Biochemist: The target is an N-acetyltransferase from Betaproteobacteria: METMTAAIYATRVHLRLLVEDDLEMTLAWRNRDEVRRWFKQSDVISLESHRAWFTKHQLVDDAFMFVVEENATNAPVGQVSIYAIDREVGEAEVGRFIAAPGISGQGYMRDAISALVHFAFSDLRLQRVYLEVLADNARAIRLYESLAFRKHGEHDGLVVMELRAG
The starting antibody Fv, numbered sequentially along each chain, is: VH: QVQLVESGGGVVQPGRSLRLSCAASGFIFDHYNMHWVRQAPGKGLEWVALIKLLEDRKYYSDSVKGRFTISRDNSKNTLYLQLKSLRPDDTAVYYCVGSIQKISKMGDVHWGQGTLVTVSS VL: DIQMTQSPSSLSASIGDRVTITCRASRHIDKRLNWYQHKPGRAPKLLIYEVSKLKAGVPSRFSGSGSGTDFTFTISSLQPEDFATYYCQQYSSRSWAFGGGTKVDIK

A model of the two together, with the target as the first chain:
């Protein structure tokens, strides 16, 4: 099984794997009040818990956590992730989309999610990606709809959206 | 020393419930995917359920889906299987199994000695 | 789900015999296949992982080969402690599957 070693390039951004040196930065992003409220677990996370979470992700081959960087500056602008990868069924979940402070509304996260979906369909050869989003998160739902995700189901206050290859 | 010790088996009537436990020691429990595997008398090994180390994602065989619930408590290093609506064909020795997901580490698998569940009227 | 067809279901052999067991997957599983030895009253014991890799402490008379859908397990010279039931197991999917088992009895 080949490991992923190269960044995923798109027009304005690229995705690179999360590394240990990123964890203080990504912890600060995750712990902002405006970010935490949209996660299923909304509590403030300790650095110890964040490092433990990172260590667990190094033990699996069905999840990739990315930092999004702007191409021109290499400035970190956010995170995107793909996980629960099932190569037999041809599907995976995408999520944990977090914008860095001060970059909202500039289209970087839209570009990053589009790049992630391309990676899923082209490199991982998946046929379907899906996500869960809180039903009252209208801004996120509109973003995903703009990327051609469509509603597929709803449960417990969560909307399931999907995008199929092809 | 790695140990997985199952408990909670016994004799029950059809339609009743049991809860199996598996106590783990000698390894970092929350770094492992955990499985239940069973063997009915005179039969081969049958995979039953999986709970993954990430986000406690759960998967079940078709034969038990909707009736059995796998869970884990990482603070107690314990794996559970809740068996509901038991049938005579659920009679088996139930094994607790721990594995690392990465293929390069699949030689690192641990089995318990099993606990017997007998479903009869 | 991926089905594993193992043959034979049983065989009789003498000490020193070469024993061969086959396993076929219903779909391509690459090299994601284990072989276990199981004796009554004991937990299954992993012998071989990734088709052909011997677990530490497993004697070299045990070997495995194959890829994709067709796999073979061999004991080159059967020893008294090798009388047991052997299982193949795929781990290509999350829902593991085992072959039906091969009981190796003394002739």
């Amino acid at each position: 099984m080949e490991t992923m070693t190269a960044a995923i390039y798109a027009t304005r951004v690229h995705l690179r794997l999360l590394v240990e040196d990123d964890l203080e930065m990504t912890l600060a992003w995750r712990n902002r009040d405006e970010v935490r409220r949209w996660f299923k677990q909304s509590d403030v996370i300790s650095l110890e818990s964040h490092r433990a979470w990172f260590t667990k992700h190094q033990l699996v081959d069905d999840a990739f956590m990315f930092v999004v960087e702007e191409n021109a500056t290499n400035a970190p602008v956010g995170q995107v992730s793909i996980y629960a990868i099932d190569r037999e069924v041809g599907e995976a979940e995408v999520g944990r989309f977090i914008a860095a402070p001060g970059i909202s509304g500039q289209g970087y996260m839209r570009d990053a999610i589009s790049a992630l979906v391309h990676f899923a369909f082209s490199d991982l050869r998946l046929q379907r990606v899906y996500l869960e989003v809180l039903a009252d998160n209208a801004r996120a739902i509109r973003l995903y709809e703009s990327l051609a995700f469509r509603k597929h189901g709803e449960h417990d206050g969560l909307v399931v959206m999907e995008l199929r290859a092809g | 020393q790695v140990q997985l010790v199952e408990s909670g088996g016994g004799v029950v009537q059809p339609g009743r419930s049991l809860r199996l436990s598996c106590a783990a020691s000698g390894f970092i429990f929350d770094h492992y995917n955990m499985h239940w595997v069973r063997q009915a008398p005179g039969k081969g090994l049958e995979w039953v359920a999986l709970i993954k180390l990430l986000e406690d994602r759960k998967y079940y065989s078709d034969s038990v889906k909707g009736r059995f619930t796998i869970s884990r408590d990482n603070s107690k290093n314990t794996l559970y299987l809740q068996l509901k609506s038991l049938r005579p064909d659920d009679t088996a020795v139930y094994y607790c199994v721990g594995s690392i997901q990465k293929i390069s580490k699949m030689g690192d698998v641990h089995w318990g000695q099993g606990t017997l569940v007998t479903v009869s009227s | 789900d991926i089905q594993m067809t193992q043959s034979p279901s049983s065989l009789s052999a003498s000490i020193g015999d070469r024993v061969t067991i086959t396993c076929r997957a219903s779909r391509h599983i690459d090299k994601r296949l284990n072989w276990y030895q199981h004796k009554p009253g004991r937990a299954p014991k992993l012998l071989i992982y990734e088709v052909s890799k011997l677990k530490a402490g497993v004697p070299s008379r045990f070997s495995g080969s194959g890829s994709g859908t067709d796999f073979t397990f061999t004991i080159s010279s059967l020893q008294p402690e090798d009388f047991a039931t052997y299982y193949c197991q795929q781990y290509s999917s999350r829902s593991w599957a085992f072959g039906g088992g091969t009981k190796v009895d003394i002739k």

Structural biologist: All the structures and effects here are computed predictions, and none has been confirmed by experiment.

Biochemist: What does VH M106A do?

Structural biologist: Met106, in CDR-H3, has no steady contact with the target. The predicted effect is positive, and this design becomes the template. Alanine makes no lasting contact either, so any benefit is presumably indirect.

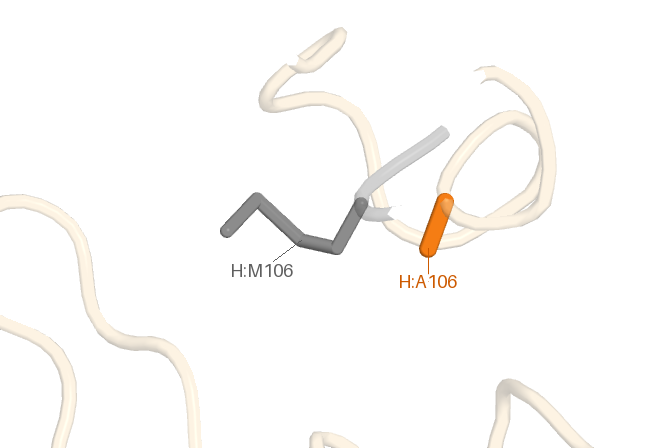
VH M106A, with the old side chain gray and the new one orange; target residues, blue in these close-ups, are too distant to appear. Only one of the repeated predictions is pictured each time, with dashes for its possible hydrogen bonds; the text goes by what most predictions agree on, which may be fewer bonds.

Biochemist: And VL D30L?

Structural biologist: Asp30, in CDR-L1, has no stable target partner. The design is expected to be a much weaker binder. Leucine finds no partner, and although VL Ser93 gains a hydrogen bond to target Glu88, CDR-H3 loses contacts with target Val60, Asp61 and Asp62. A hydrophobic group here may unsettle the neighboring loops.

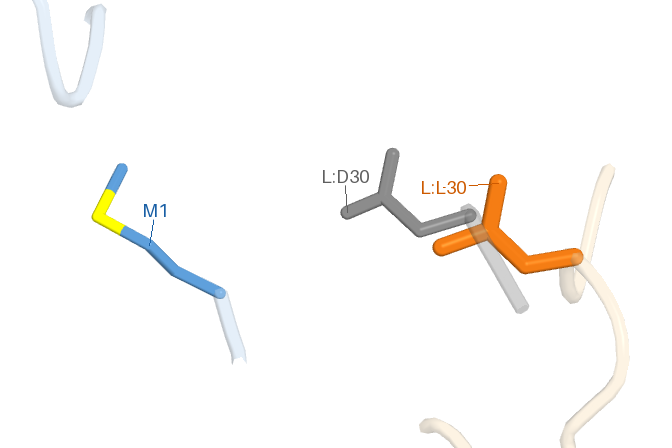
VL D30L near target Met1.

Biochemist: What about VL D30T, at the same aspartate?

Structural biologist: The predicted effect is neutral, so the template keeps Asp30. Threonine hydrogen-bonds to target Glu88, while CDR-H3 loses contacts with target Leu59 and Val60. The negative charge appears dispensable, at least with a small polar replacement.

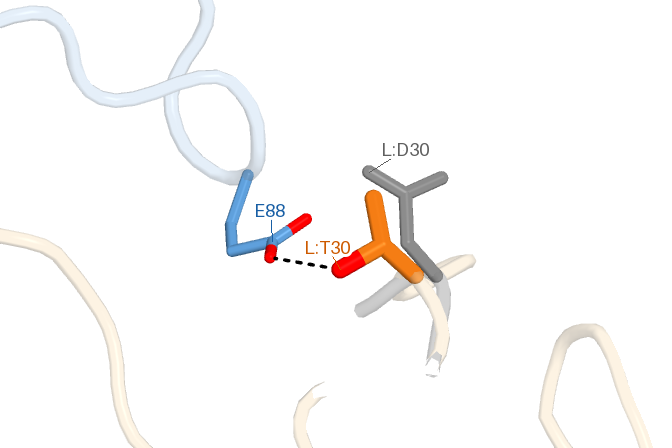
VL D30T and target Glu88, with the old binder laid onto the new pose.

Biochemist: How does VH Q101Y fare?

Structural biologist: Gln101, in CDR-H3, rests against target Val60 and hydrogen-bonds to target Asp62. The predicted effect is strongly negative. Tyrosine only grazes target Asp61, and VH Lys102 loses its backbone bond to target Leu59. The ring probably cannot fit this acidic loop as the slender amide does.

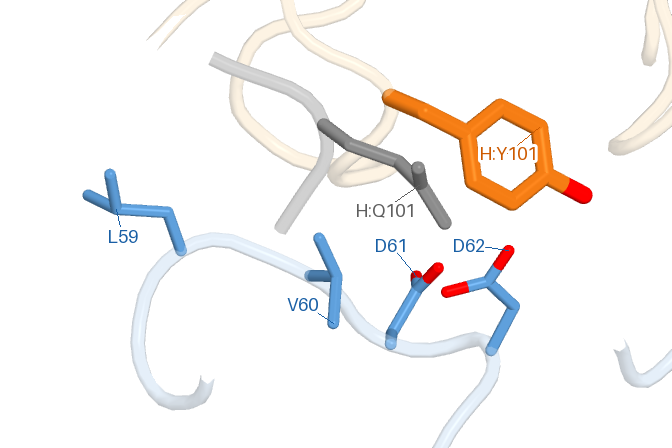
VH Q101Y beside target Leu59, Val60, Asp61 and Asp62.

Biochemist: Suppose VH K52T, VL D30N and VL S92N come together.

Structural biologist: VH Lys52, in CDR-H2, forms a salt bridge with target Asp62. VL Asp30 has no steady contact, and VL Ser92, in CDR-L3, brushes target Glu88. Predicted binding is essentially unchanged, and the template stays. Neither Thr52 nor Asn30 engages the target, but Asn92 hydrogen-bonds to Glu88. VL Arg94 now pairs with Asp62, perhaps compensating for the lost bridge.

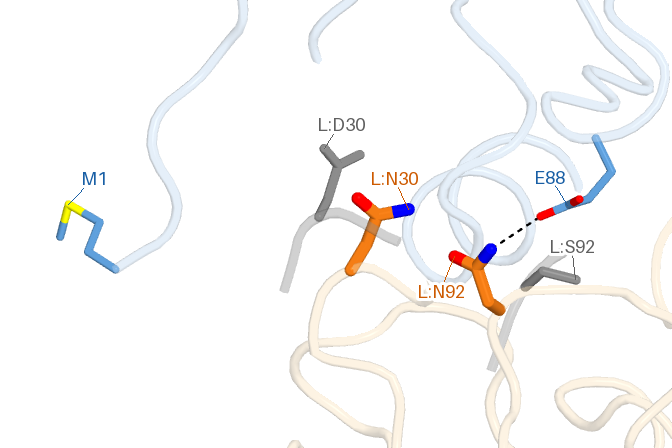
VL S92N and D30N, with target Met1 and Glu88.

Biochemist: What happens with VL Y91L?

Structural biologist: Tyr91, in CDR-L3, makes no sustained target contact. This design is expected to be a stronger binder and takes over as the template. Leucine also stays off the target, but VH Lys102 gains packing against target Val60. The smaller side chain may let CDR-H3 settle differently.

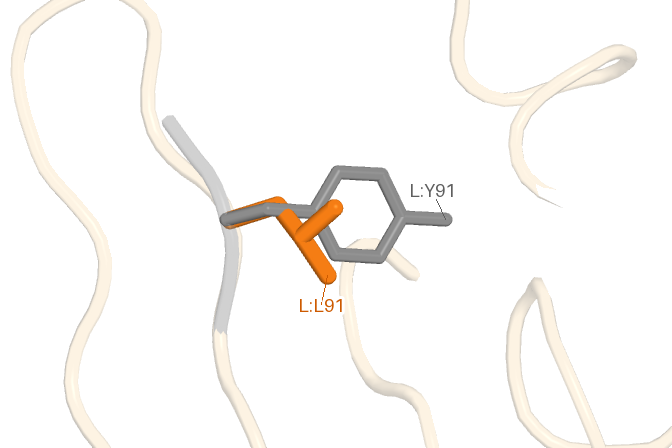
VL Y91L, with no target residue near enough to draw.

Biochemist: And VL R94Q?

Structural biologist: Arg94, in CDR-L3, lies against target Asp86 and forms a salt bridge with it. The predicted effect is negligible, so arginine stays in the template. Glutamine keeps the packing without the bridge, suggesting that this charge pair adds little.

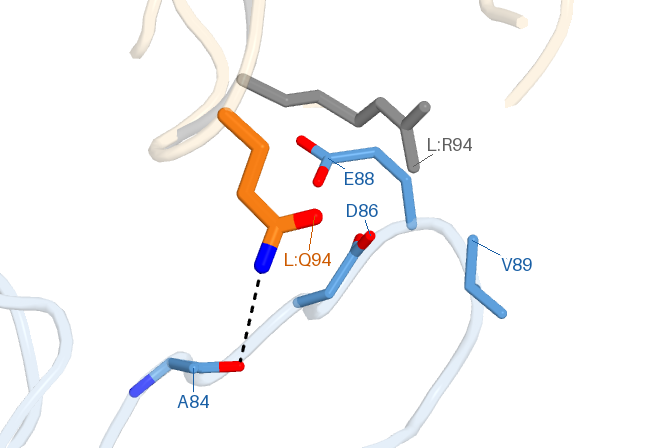
VL R94Q with target Ala84, Asp86, Glu88 and Val89.

Biochemist: What comes of VH L53P?

Structural biologist: Leu53, in CDR-H2, nestles against target Lys56, Leu59 and Val60, where a helix ends. A much weaker binder is expected. Proline holds none of those contacts, and VH Leu54 also loses Val60. Proline probably lacks the reach to cover this hydrophobic patch and may distort the loop.

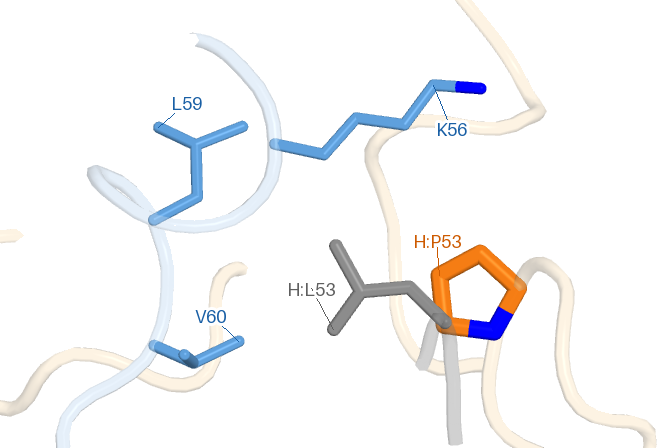
VH L53P facing target Lys56, Leu59 and Val60.

Biochemist: How about VH H31V?

Structural biologist: His31, in CDR-H1, leans on target Leu59. Here the predicted effect is negative. Valine still touches Leu59, but neighboring VH Asp30 loses its packing and salt bridge with target Lys56. The branched side chain may shift the loop enough to separate them.

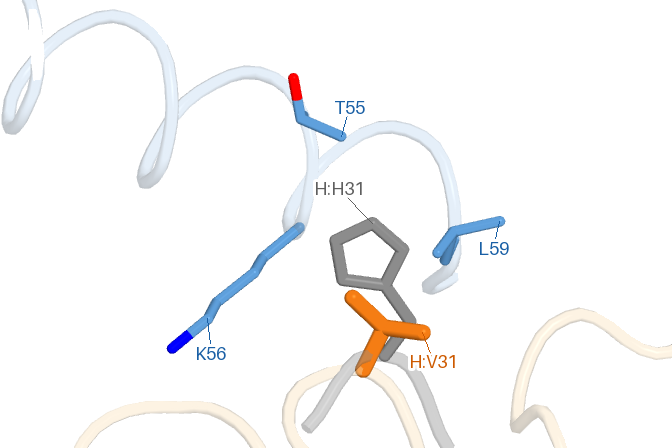
VH H31V near target Thr55, Lys56 and Leu59.

Biochemist: What does VH D30R do?

Structural biologist: VH Asp30 is the CDR-H1 residue that lies against target Lys56 and pairs with its charge. The design is expected to be a weaker binder. Arginine scarcely reaches Lys56, plausibly because attraction has turned into repulsion.

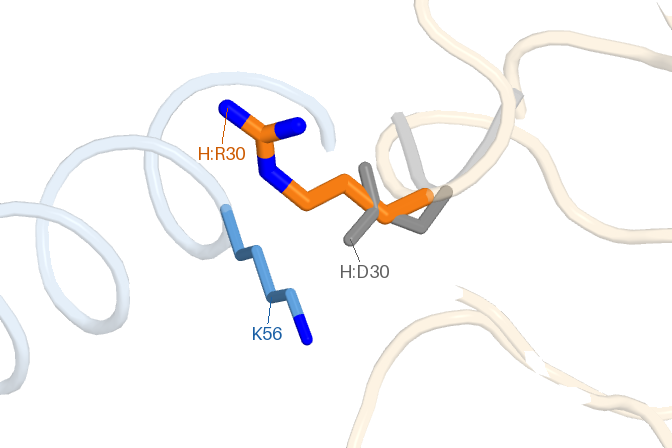
VH D30R beside target Lys56.

Biochemist: And VL S95F?

Structural biologist: Ser95, in CDR-L3, makes only glancing contact with target Glu88. No real change in binding is predicted, and the template stands. Phenylalanine finds no steady partner, so its extra surface seems to go unused.

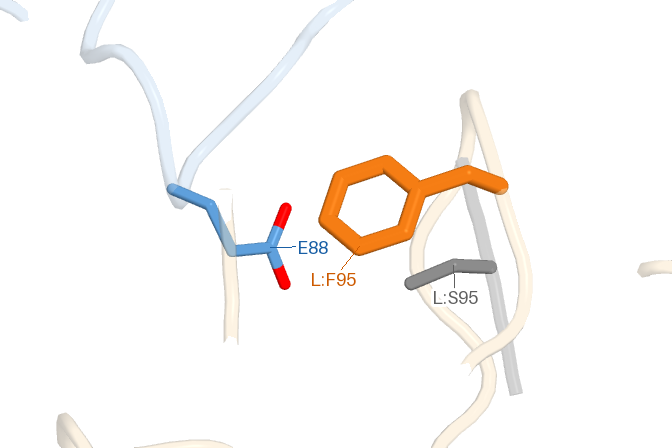
VL S95F near target Glu88.

Biochemist: What if VH R57K, VH Q101F and VL V51I are combined?

Structural biologist: VH Arg57, in CDR-H2, touches target Ala84 and forms a salt bridge with target Glu93. VH Gln101 contacts target Val60 and hydrogen-bonds to Asp61 and Asp62. VL Val51, in CDR-L2, has no steady contact. Together, their predicted effect is negative, and none is kept.

Lys57 bridges target Glu93 and Glu132, while Ile51 stays off the target. Phe101 touches Asp62 and bonds to Asp61 backbone to backbone, but VH Lys102 loses its bond to target Leu59, as it does with tyrosine at 101. That makes the ring a suspect, though these edits cannot be separated.

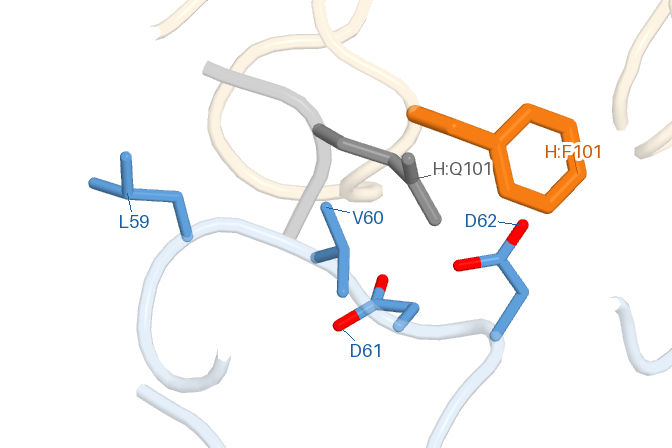
VH Q101F beside target Leu59, Val60, Asp61 and Asp62.

Biochemist: How does VH I103L turn out?

Structural biologist: Ile103, in CDR-H3, hydrogen-bonds to target Asp61 through its backbone. The predicted effect is neutral, leaving the template as it is. Leucine keeps that bond and adds another from its backbone to target Glu2. A main-chain contact probably cares little which of these similar side chains is attached.

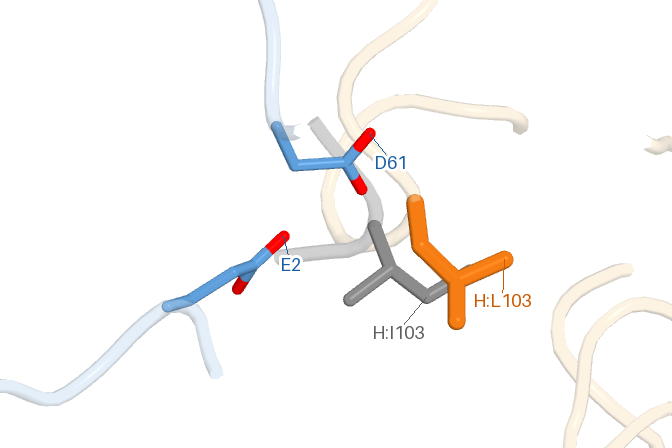
VH I103L with target Glu2 and Asp61.

Biochemist: And VH L53W?

Structural biologist: This again replaces the leucine covering target Lys56, Leu59 and Val60. The design is expected to be a far weaker binder. Tryptophan touches target Lys56, His57 and Val60 but misses Leu59. VH Asp30 and Leu54 lose their packing on Lys56, and Leu54 loses Val60 too. The large ring seems to crowd out its neighbors; taken with proline, this suggests that the site needs leucine's size and shape.

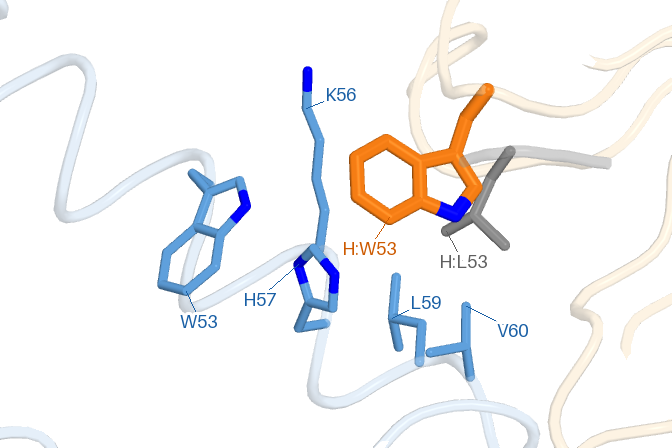
VH L53W among target Trp53, Lys56, His57, Leu59 and Val60.

Biochemist: What about VH I28T with VL S93P and VL R94Q?

Structural biologist: VH Ile28, in CDR-H1, has no steady contact. In CDR-L3, VL Ser93 hydrogen-bonds to the backbone of target Ile85, and Arg94 has its packing and salt bridge with target Asp86. The predicted effect is positive, making this the template.

Thr28 stays off the target. Pro93 rests against target Asp62, while Gln94 takes over the bond to Ile85 and still touches Asp86. Proline may stiffen the loop in a useful shape. R94Q alone is neutral, so the gain probably involves the other edits, but neither is isolated.

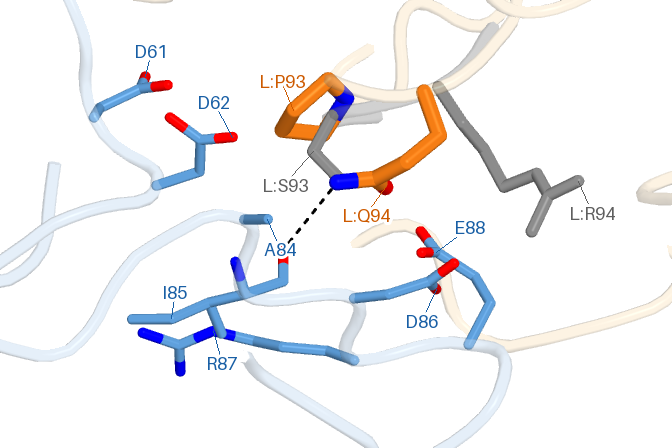
VL S93P and R94Q, with target Asp62, Ile85 and Asp86 among the surrounding residues.

Biochemist: Which design is best overall?

Structural biologist: That one, carrying VH I28T and M106A with VL Y91L, S93P and R94Q. Its interface is modelled with confidence, and it is expected to be a much stronger binder than the start: VH: QVQLVESGGGVVQPGRSLRLSCAASGFTFDHYNMHWVRQAPGKGLEWVALIKLLEDRKYYSDSVKGRFTISRDNSKNTLYLQLKSLRPDDTAVYYCVGSIQKISKAGDVHWGQGTLVTVSS VL: DIQMTQSPSSLSASIGDRVTITCRASRHIDKRLNWYQHKPGRAPKLLIYEVSKLKAGVPSRFSGSGSGTDFTFTISSLQPEDFATYYCQQLSPQSWAFGGGTKVDIK

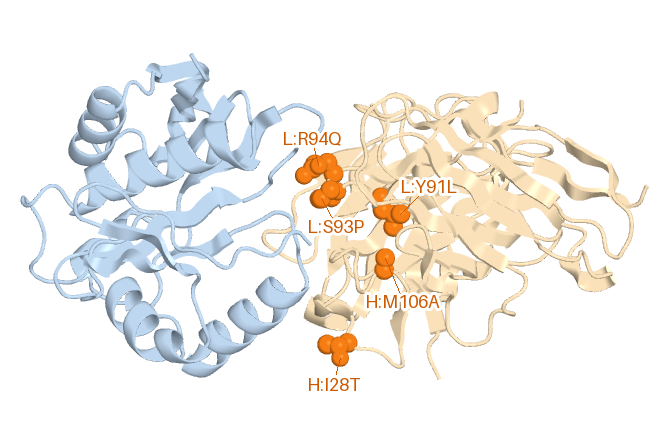
The final complex, with the target pale blue, the binder pale orange and the changed side chains as orange spheres.

Biochemist: So what does this target want from a binder?

Structural biologist: The predictions favor a close fit to the target stretch from Lys56 to Asp62. That means leucine at VH 53 on the hydrophobic patch, an acidic residue at VH 30 opposite Lys56, histidine over valine at VH 31, and a slim, polar glutamine at VH 101 meeting Asp61 and Asp62. VH 102 and 103 add backbone bonds.

Around that core, VH Lys52, Glu55 and Arg57 pair with target Asp62, Arg96 and Glu93, though their individual worth is untested. VL Pro93 and Gln94 suit target Asp62, Ile85 and Asp86, with no positive charge needed at VL 94. Away from direct contact, smaller side chains are favored at VH 106 and VL 91.

The predictions argue against proline or tryptophan at VH 53, aromatic rings at VH 101, a positive charge at VH 30 and leucine at VL 30.